Researcher: The target is 5-carboxymethyl-2-hydroxymuconate Delta-isomerase from Limnobacter: MPHVTVEYSSNLSTLDVPWVLYKLNQCLVDLDIFQESDIKTRAYRADPFLIGLQDEAVEHAFFVVRVEMLSGRERAVKVQVGQALLRTLEVLRIGLPEVTTQLTVQVQEIEPEIYFKSYTTGD

The starting binder is a nanobody: QVQLQESGGGLVQPGGSLRLSCAASGLTSSTYGMGWFRQAPGKEREFVAMISLKSGNTDYADSVKGRFTISRDNGKNTVYLQMDSLKPEDTAVYYCAAASVGRLRYRPRSGKVSWGQGTQVTVSS

Computed backbone of the complex, before any changes:
Amino acid sequence: MPHVTVEYSSNLSTLDVPWVLYKLNQCLVDLDIFQESDIKTRAYRADPFLIGLQDEAVEHAFFVVRVEMLSGRERAVKVQVGQALLRTLEVLRIGLPEVTTQLTVQVQEIEPEIYFKSYTTGD
Amino acid sequence: QVQLQESGGGLVQPGGSLRLSCAASGLTSSTYGMGWFRQAPGKEREFVAMISLKSGNTDYADSVKGRFTISRDNGKNTVYLQMDSLKPEDTAVYYCAAASVGRLRYRPRSGKVSWGQGTQVTVSS
């Protein structure tokens, strides 16, 4: 662990998703609290989507990052993870001109005793 | 089938400049990155620079930041490496590569990276 899920509104049509996933993984590697090969990042494009009631003059978008990690770390470490990822999204300038984009990061914990992992090597 | 063709290598004095080109054909929809690696004699192939084919975003090895610039042609699968302020330690065979951006940066030895034939760059007084 961790598992990282990106969900974003489809009106972010110019988003370089592979680059964003690469930068999120680089951010998590640089924190030096995870094994690199355990960081699994994926993205889902939300189409359709709705923000509020859609009668606003300003176009809105969302970009959400959810990090699932094993419980047992200090609260300060979990805050560090969330803040580092949010700064990464801000540096990437996620968004479009004339679009108000909400960037959010959520850290969730998974109980270690009910998390199961194995490897296969394909043969 | 992905094919990569490098050009622009040669001999240059320290402090000089060269520009490498790499033309790609046959790129798949899963190939979002192109970049450059180099291999000096007796050393392992090392990452130099990469560029996203979708956005033009770039990443560089620390040893070349501020001296090398990777770029691409709009609408074409051709990338360039502008190498300025060249040093003797930049002497190597330079390889063009194509893959997903994460694989290119961190797993270049997997069988999933497409490689060019290489072009020699020699920096010598």

Where do they meet?

Modeller: The site includes target Pro18, Trp19, Tyr22, Gln26 and Glu36 in helices, and Leu15 and Asp16 in a loop. The binder's CDR1 touches Pro18, CDR2 stretches from the target loop across Trp19 and Tyr22, and CDR3 shares those rings and reaches Gln26 and Glu36. Numbering is sequential along each chain, with no antibody scheme. All structures and outcomes here are computed, not measured.

Researcher: What happens if the binder takes Tyr32 to Met in CDR1 and Asp59 to Met in CDR2?

Modeller: Predicted binding is weaker. In the starting design, Tyr32 rests against target Pro18, while Asp59 touches and hydrogen-bonds to target Tyr22. Methionine is a poor substitute in that bond, but the variant cannot be placed reliably, so its contacts are unknown.

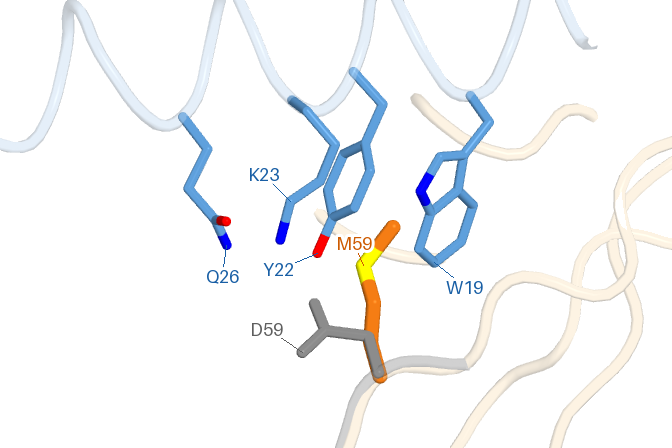
Asp59 to Met is overlaid on the earlier pose, with the old side chain gray, the new one orange, and target Trp19, Tyr22, Lys23 and Gln26 blue. Here and below, any dashes link polar atoms that lie close in one sampled model; the discussion ignores those that don't recur across predictions.

Researcher: And Tyr32 to Ile with Asp59 to Asn?

Modeller: This pair is expected to hurt. Asparagine could in principle still hydrogen-bond to target Tyr22, and isoleucine could cover Pro18, but no dependable pose emerges. The missing charge, the missing ring or both may matter.

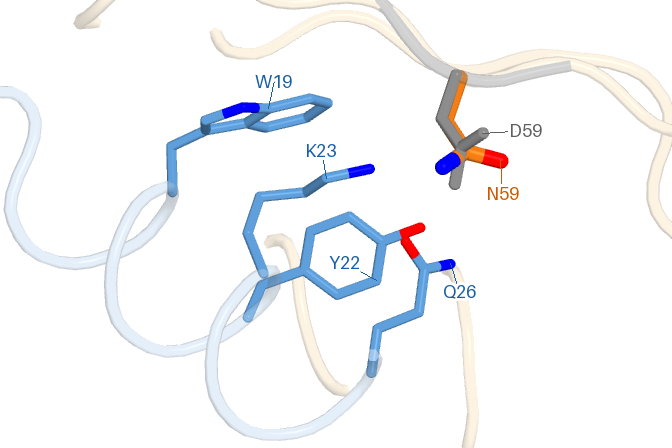
Asp59 to Asn is overlaid on the earlier pose beside target Trp19, Tyr22, Lys23 and Gln26.

Researcher: What about Met50 to Phe in CDR2 and Arg105 to Pro in CDR3?

Modeller: They are expected to reduce affinity. Met50 lies against target Trp19 and Tyr22, and Arg105 also leans on Tyr22. The new arrangement is uncertain, though a rigid ring might fit less easily than methionine, and proline might distort CDR3.

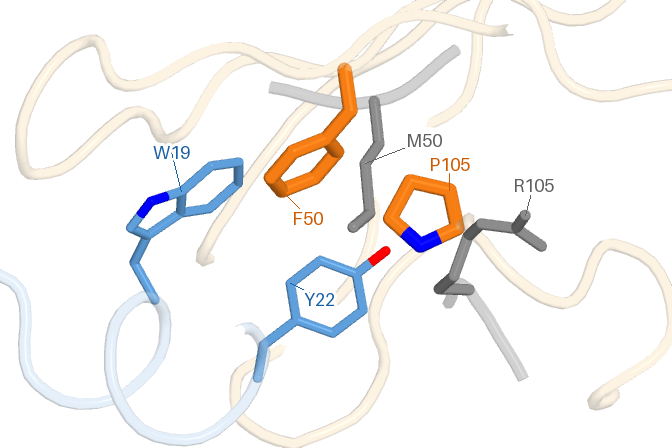
Met50 to Phe and Arg105 to Pro appear with target Trp19 and Tyr22.

Researcher: Within CDR2, how do Ser52 to Ala and Thr58 to Leu fare?

Modeller: The variant is predicted to bind more weakly. Ser52 hydrogen-bonds to target Asp16 and touches Trp19, which Thr58 only grazes. Alanine lacks the hydroxyl for that bond, a plausible cost, but there is no trustworthy pose and leucine's effect cannot be separated.

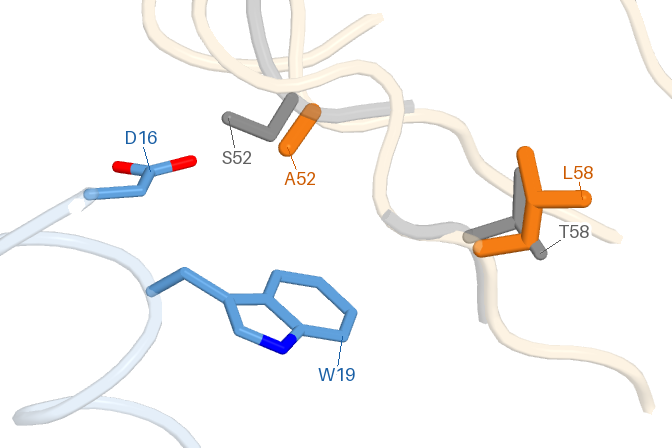
Ser52 to Ala and Thr58 to Leu appear with target Asp16 and Trp19.

Researcher: Suppose Asp59 to Trp comes with the CDR3 swaps Tyr106 to Leu and Arg107 to Asn.

Modeller: That combination is predicted to be harmful. It removes the groups through which Asp59 hydrogen-bonds to target Tyr22, Tyr106 hydrogen-bonds to target Gln26, and Arg107 forms a salt bridge with target Glu36. With the variant's placement unresolved, no single loss can be blamed.

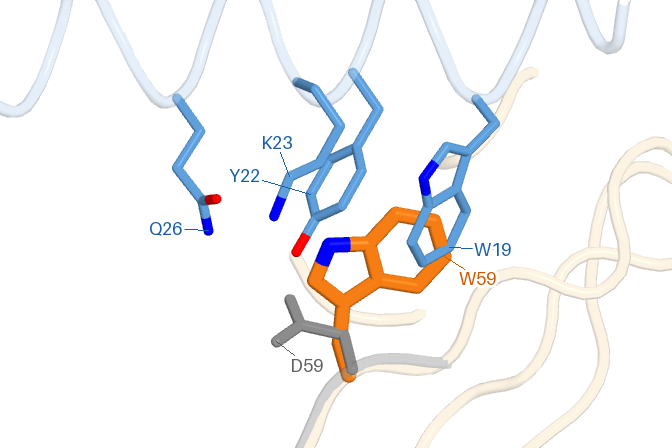
Asp59 to Trp is overlaid on the earlier pose near target Trp19, Tyr22, Lys23 and Gln26.

Researcher: What of Asn57 to Trp in CDR2, plus Val101 to Met and Arg105 to Met in CDR3?

Modeller: Together they are expected to hurt, so the starting design remains the incumbent. Asn57 sits against target Trp19, Arg105 against Tyr22, and Val101 against both. No clear pose results, but simply offering these rings more hydrophobic surface seems insufficient.

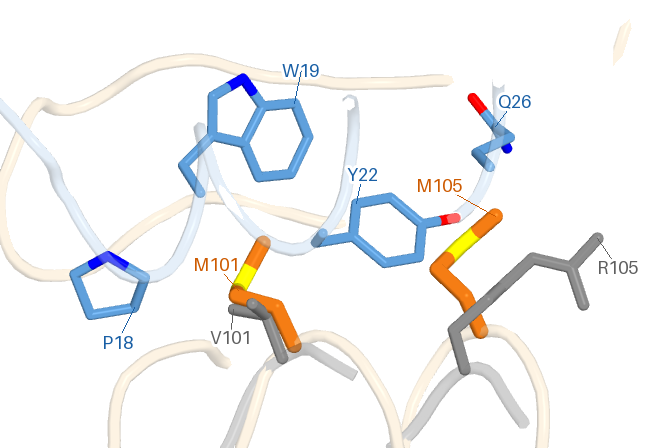
Val101 to Met and Arg105 to Met are drawn with target Pro18, Trp19, Tyr22 and Gln26.

Researcher: How about Val101 to Phe with Arg107 to Asn?

Modeller: Predicted binding is much stronger, and this variant becomes the incumbent. Phe101 keeps valine's contacts with target Trp19 and Tyr22 and also reaches Pro18. Asn107 gives up the salt bridge to target Glu36 without finding a lasting partner, and binder Ser52 no longer touches Trp19. The phenyl ring probably fills the nonpolar patch well enough to outweigh those losses, although no variant isolates it.

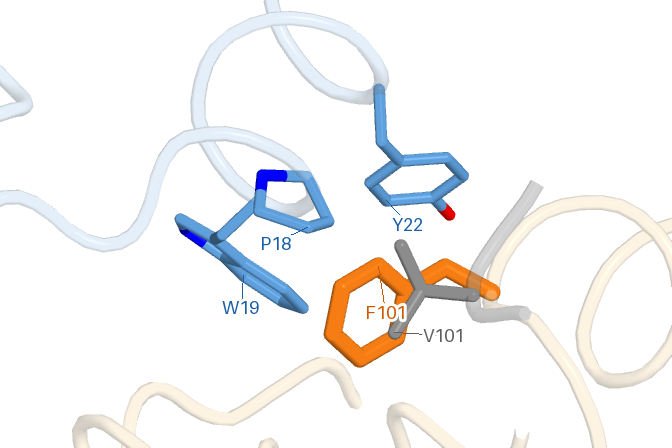
Val101 to Phe is drawn with target Pro18, Trp19 and Tyr22.

Researcher: On that incumbent, what do Tyr32 to Phe and Tyr106 to Glu do?

Modeller: They are expected to reduce affinity sharply. Tyr106 lies against target Tyr22 and hydrogen-bonds to Gln26, whereas Glu106 holds nothing consistently. Binder Phe101 also loses target Trp19 and Tyr22. Phe32 keeps Pro18 and adds Tyr22, and binder Ser52 and Asp59 gain packing on the aromatic patch, but this apparently cannot make up for a loosened CDR3.

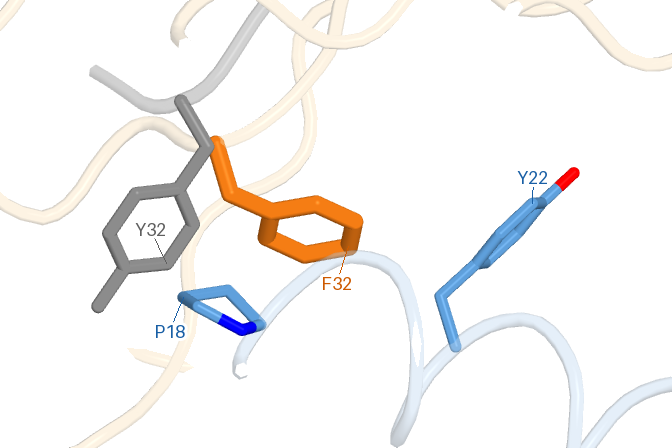
Tyr32 to Phe is shown beside target Pro18 and Tyr22.

Researcher: And Ser55 to Asn in CDR2, with Tyr106 to Leu?

Modeller: Predicted binding is far weaker. In the incumbent, Ser55 fits against target Asp16 and hydrogen-bonds to it. The larger asparagine may disturb that geometry, while leucine cannot reproduce tyrosine's bond to target Gln26. Both ideas are inferences, since the variant has no reliable placement.

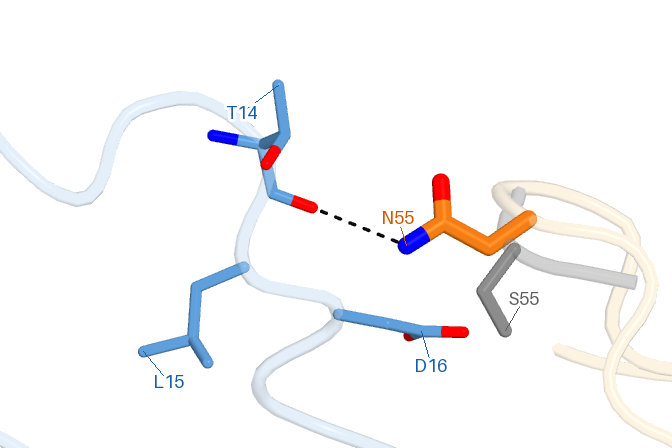
Ser55 to Asn is shown beside target Thr14, Leu15 and Asp16.

Researcher: What comes of Met50 to Gln, Phe101 to Trp and Tyr106 to Val?

Modeller: These swaps are predicted to be very harmful. All the original side chains meet target Tyr22, and Met50 and Phe101 also cover Trp19. The pose becomes uncertain, perhaps because added polarity at 50, added bulk at 101 and a lost ring at 106 disturb the same cluster.

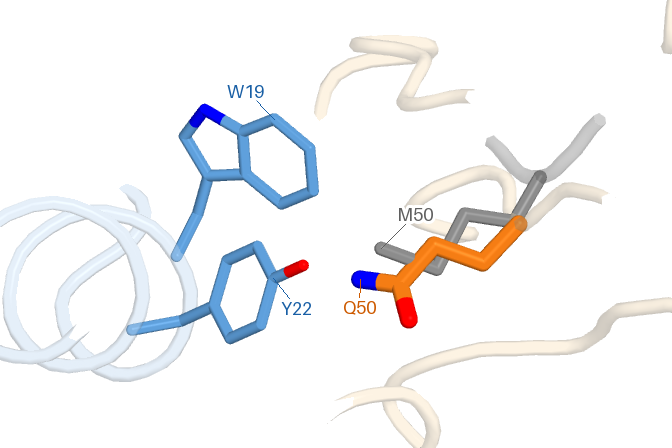
Met50 to Gln appears with target Trp19 and Tyr22.

Researcher: How does Lys54 to Thr in CDR2 do alongside Arg105 to Met?

Modeller: The pair is expected to hurt. Thr54 still touches target Asp16 but loses lysine's hydrogen bond to the Leu15 backbone. Met105 retains contact with target Tyr22, while binder Tyr106 loses its packing there. A new salt bridge between binder Asp59 and target Lys23 apparently does not compensate.

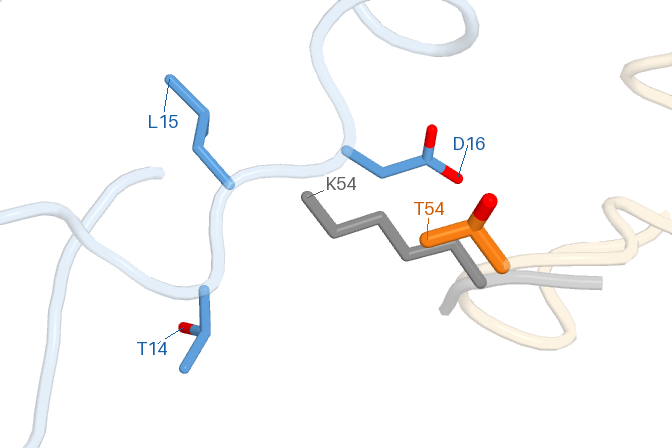
Lys54 to Thr appears with target Thr14, Leu15 and Asp16.

Researcher: What about Phe101 to Leu and Tyr106 to Phe?

Modeller: Predicted affinity falls a long way. Leucine offers less surface to target Pro18, Trp19 and Tyr22, and Phe106 lacks the hydroxyl for bonding to Gln26. The new contacts cannot be established, and either swap could be responsible, however conservative each looks.

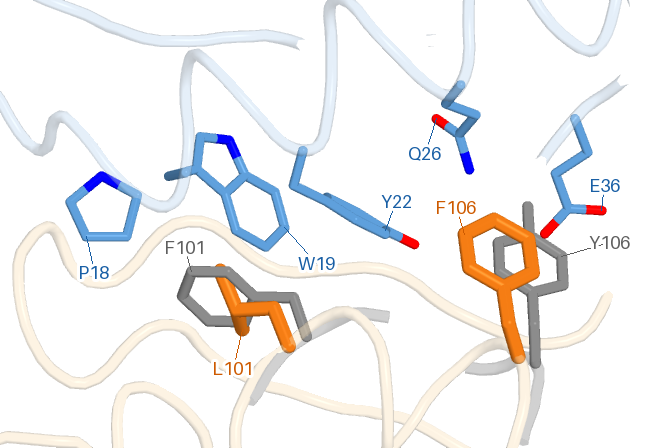
Tyr106 to Phe and Phe101 to Leu are overlaid on the earlier pose with target Pro18, Trp19, Tyr22, Gln26 and Glu36.

Researcher: And Ser55 to Glu with Tyr106 to Gln?

Modeller: This variant is expected to bind much more weakly. Glu55 touches target Thr14 and Asp16 but loses serine's hydrogen bond, and it puts one negative charge beside another. Binder Asn57 gains a bond to Asp16. Gln106 leaves target Tyr22 and Gln26 and merely brushes Glu36. Both repulsion and the lost tyrosine contacts could contribute.

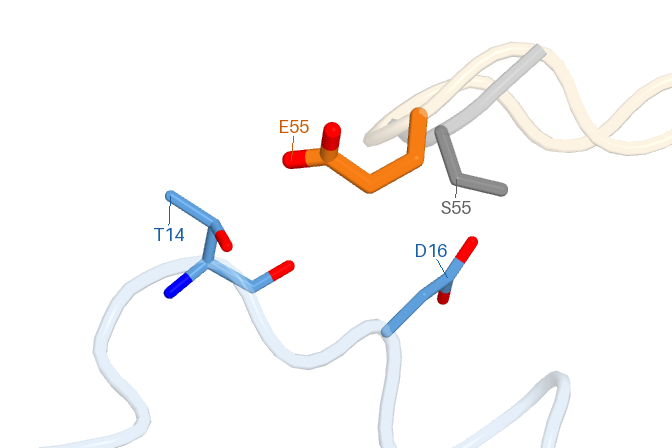
Ser55 to Glu is drawn with target Thr14 and Asp16.

Researcher: In CDR3, what follows from Phe101 to Lys and Gly102 to Asn?

Modeller: A large loss of affinity is predicted. Phe101 covers target Pro18, Trp19 and Tyr22, while Gly102 just skims Tyr22. Lysine would bring a charge into that nonpolar patch, and asparagine might crowd it, though the complex is too uncertain to confirm either.

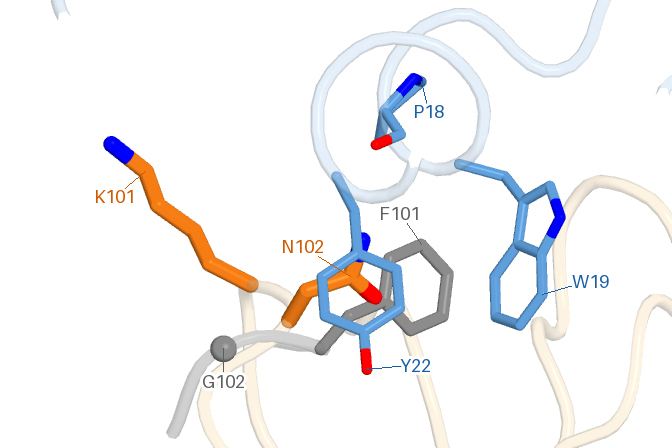
Phe101 to Lys and Gly102 to Asn are overlaid on the earlier pose with target Pro18, Trp19 and Tyr22.

Researcher: What about Lys54 to Gln with Gly102 to Ala?

Modeller: They are expected to enhance affinity, and both pass into the new incumbent. Like lysine, Gln54 hydrogen-bonds to the target's Leu15 backbone and touches Asp16. Ala102, like glycine, has only marginal contact with target Tyr22. The contacts therefore do not explain the gain, though alanine may steady CDR3.

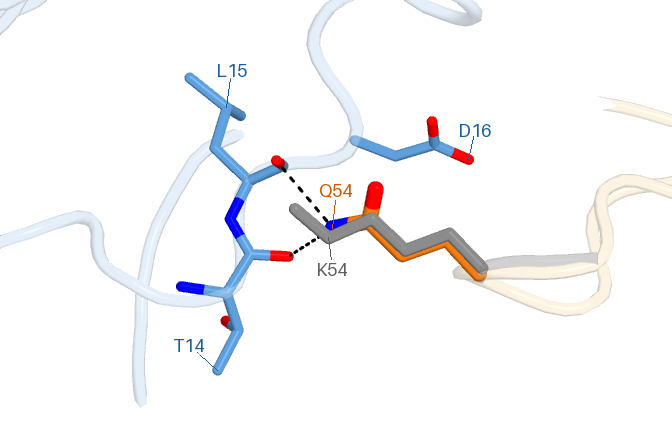
Lys54 to Gln is shown with target Thr14, Leu15 and Asp16.

Researcher: How do Tyr32 to Glu, Thr58 to Tyr and Asn107 to Arg compare with that?

Modeller: Predicted binding is stronger, so this variant takes over as incumbent. Arg107 restores the salt bridge to target Glu36. Glu32 still rests on target Pro18, Tyr58 only grazes Trp19 as threonine does, and binder Asp59 loses its hydrogen bond to Tyr22. The recovered charge pair is a plausible cause, but the swaps are not separated.

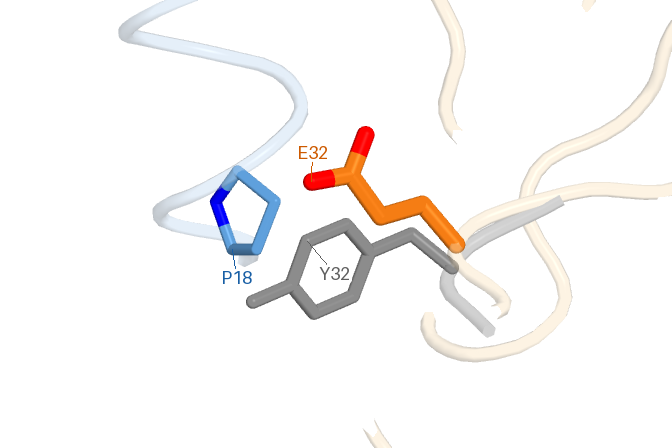
Tyr32 to Glu is shown with target Pro18.

Researcher: Which design is best overall?

Modeller: This incumbent, which has a confidently modelled interface and much stronger predicted binding than the start. It carries Tyr32 to Glu, Lys54 to Gln, Thr58 to Tyr, Val101 to Phe and Gly102 to Ala, with Arg107 back in place.

Its sequence is: QVQLQESGGGLVQPGGSLRLSCAASGLTSSTEGMGWFRQAPGKEREFVAMISLQSGNYDYADSVKGRFTISRDNGKNTVYLQMDSLKPEDTAVYYCAAASFARLRYRPRSGKVSWGQGTQVTVSS

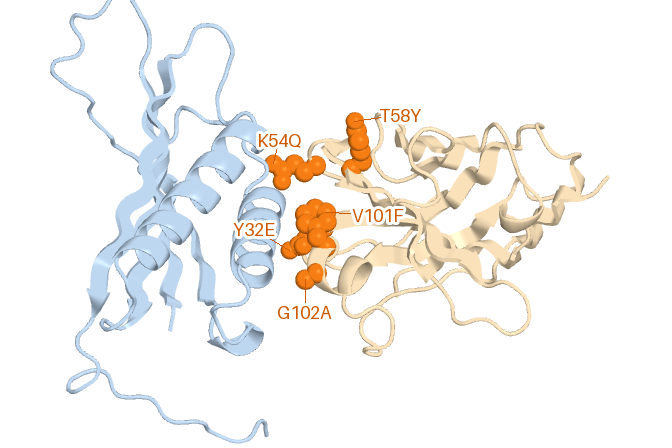
The whole final complex shows the target pale blue, the binder pale orange, and side chains that differ from the start as orange spheres.

Researcher: So what does this target want from a binder?

Modeller: The predictions favor close nonpolar packing over target Pro18, Trp19 and Tyr22, centred on binder Phe101 and supported by Met50, Asn57 and a small Ala102, which rests against Tyr22 in the final model. They also favor tyrosine at 106, whose ring meets target Tyr22 while it hydrogen-bonds to Gln26. Every variant replacing it has weaker predicted binding, though each includes other swaps.

Around that core, they favor small hydroxyl side chains at binder positions 52 and 55 for target Asp16, a long hydrogen-bonding side chain such as glutamine at 54 for the Leu15 backbone, and arginine at 107 opposite Glu36. Binder position 32 need not be aromatic, and 58 accepts tyrosine. With the caution that the swaps come in groups, the predictions argue against an acid at 55, threonine at 54, replacing Met50 or Tyr106, and trading Phe101 for leucine, tryptophan or lysine.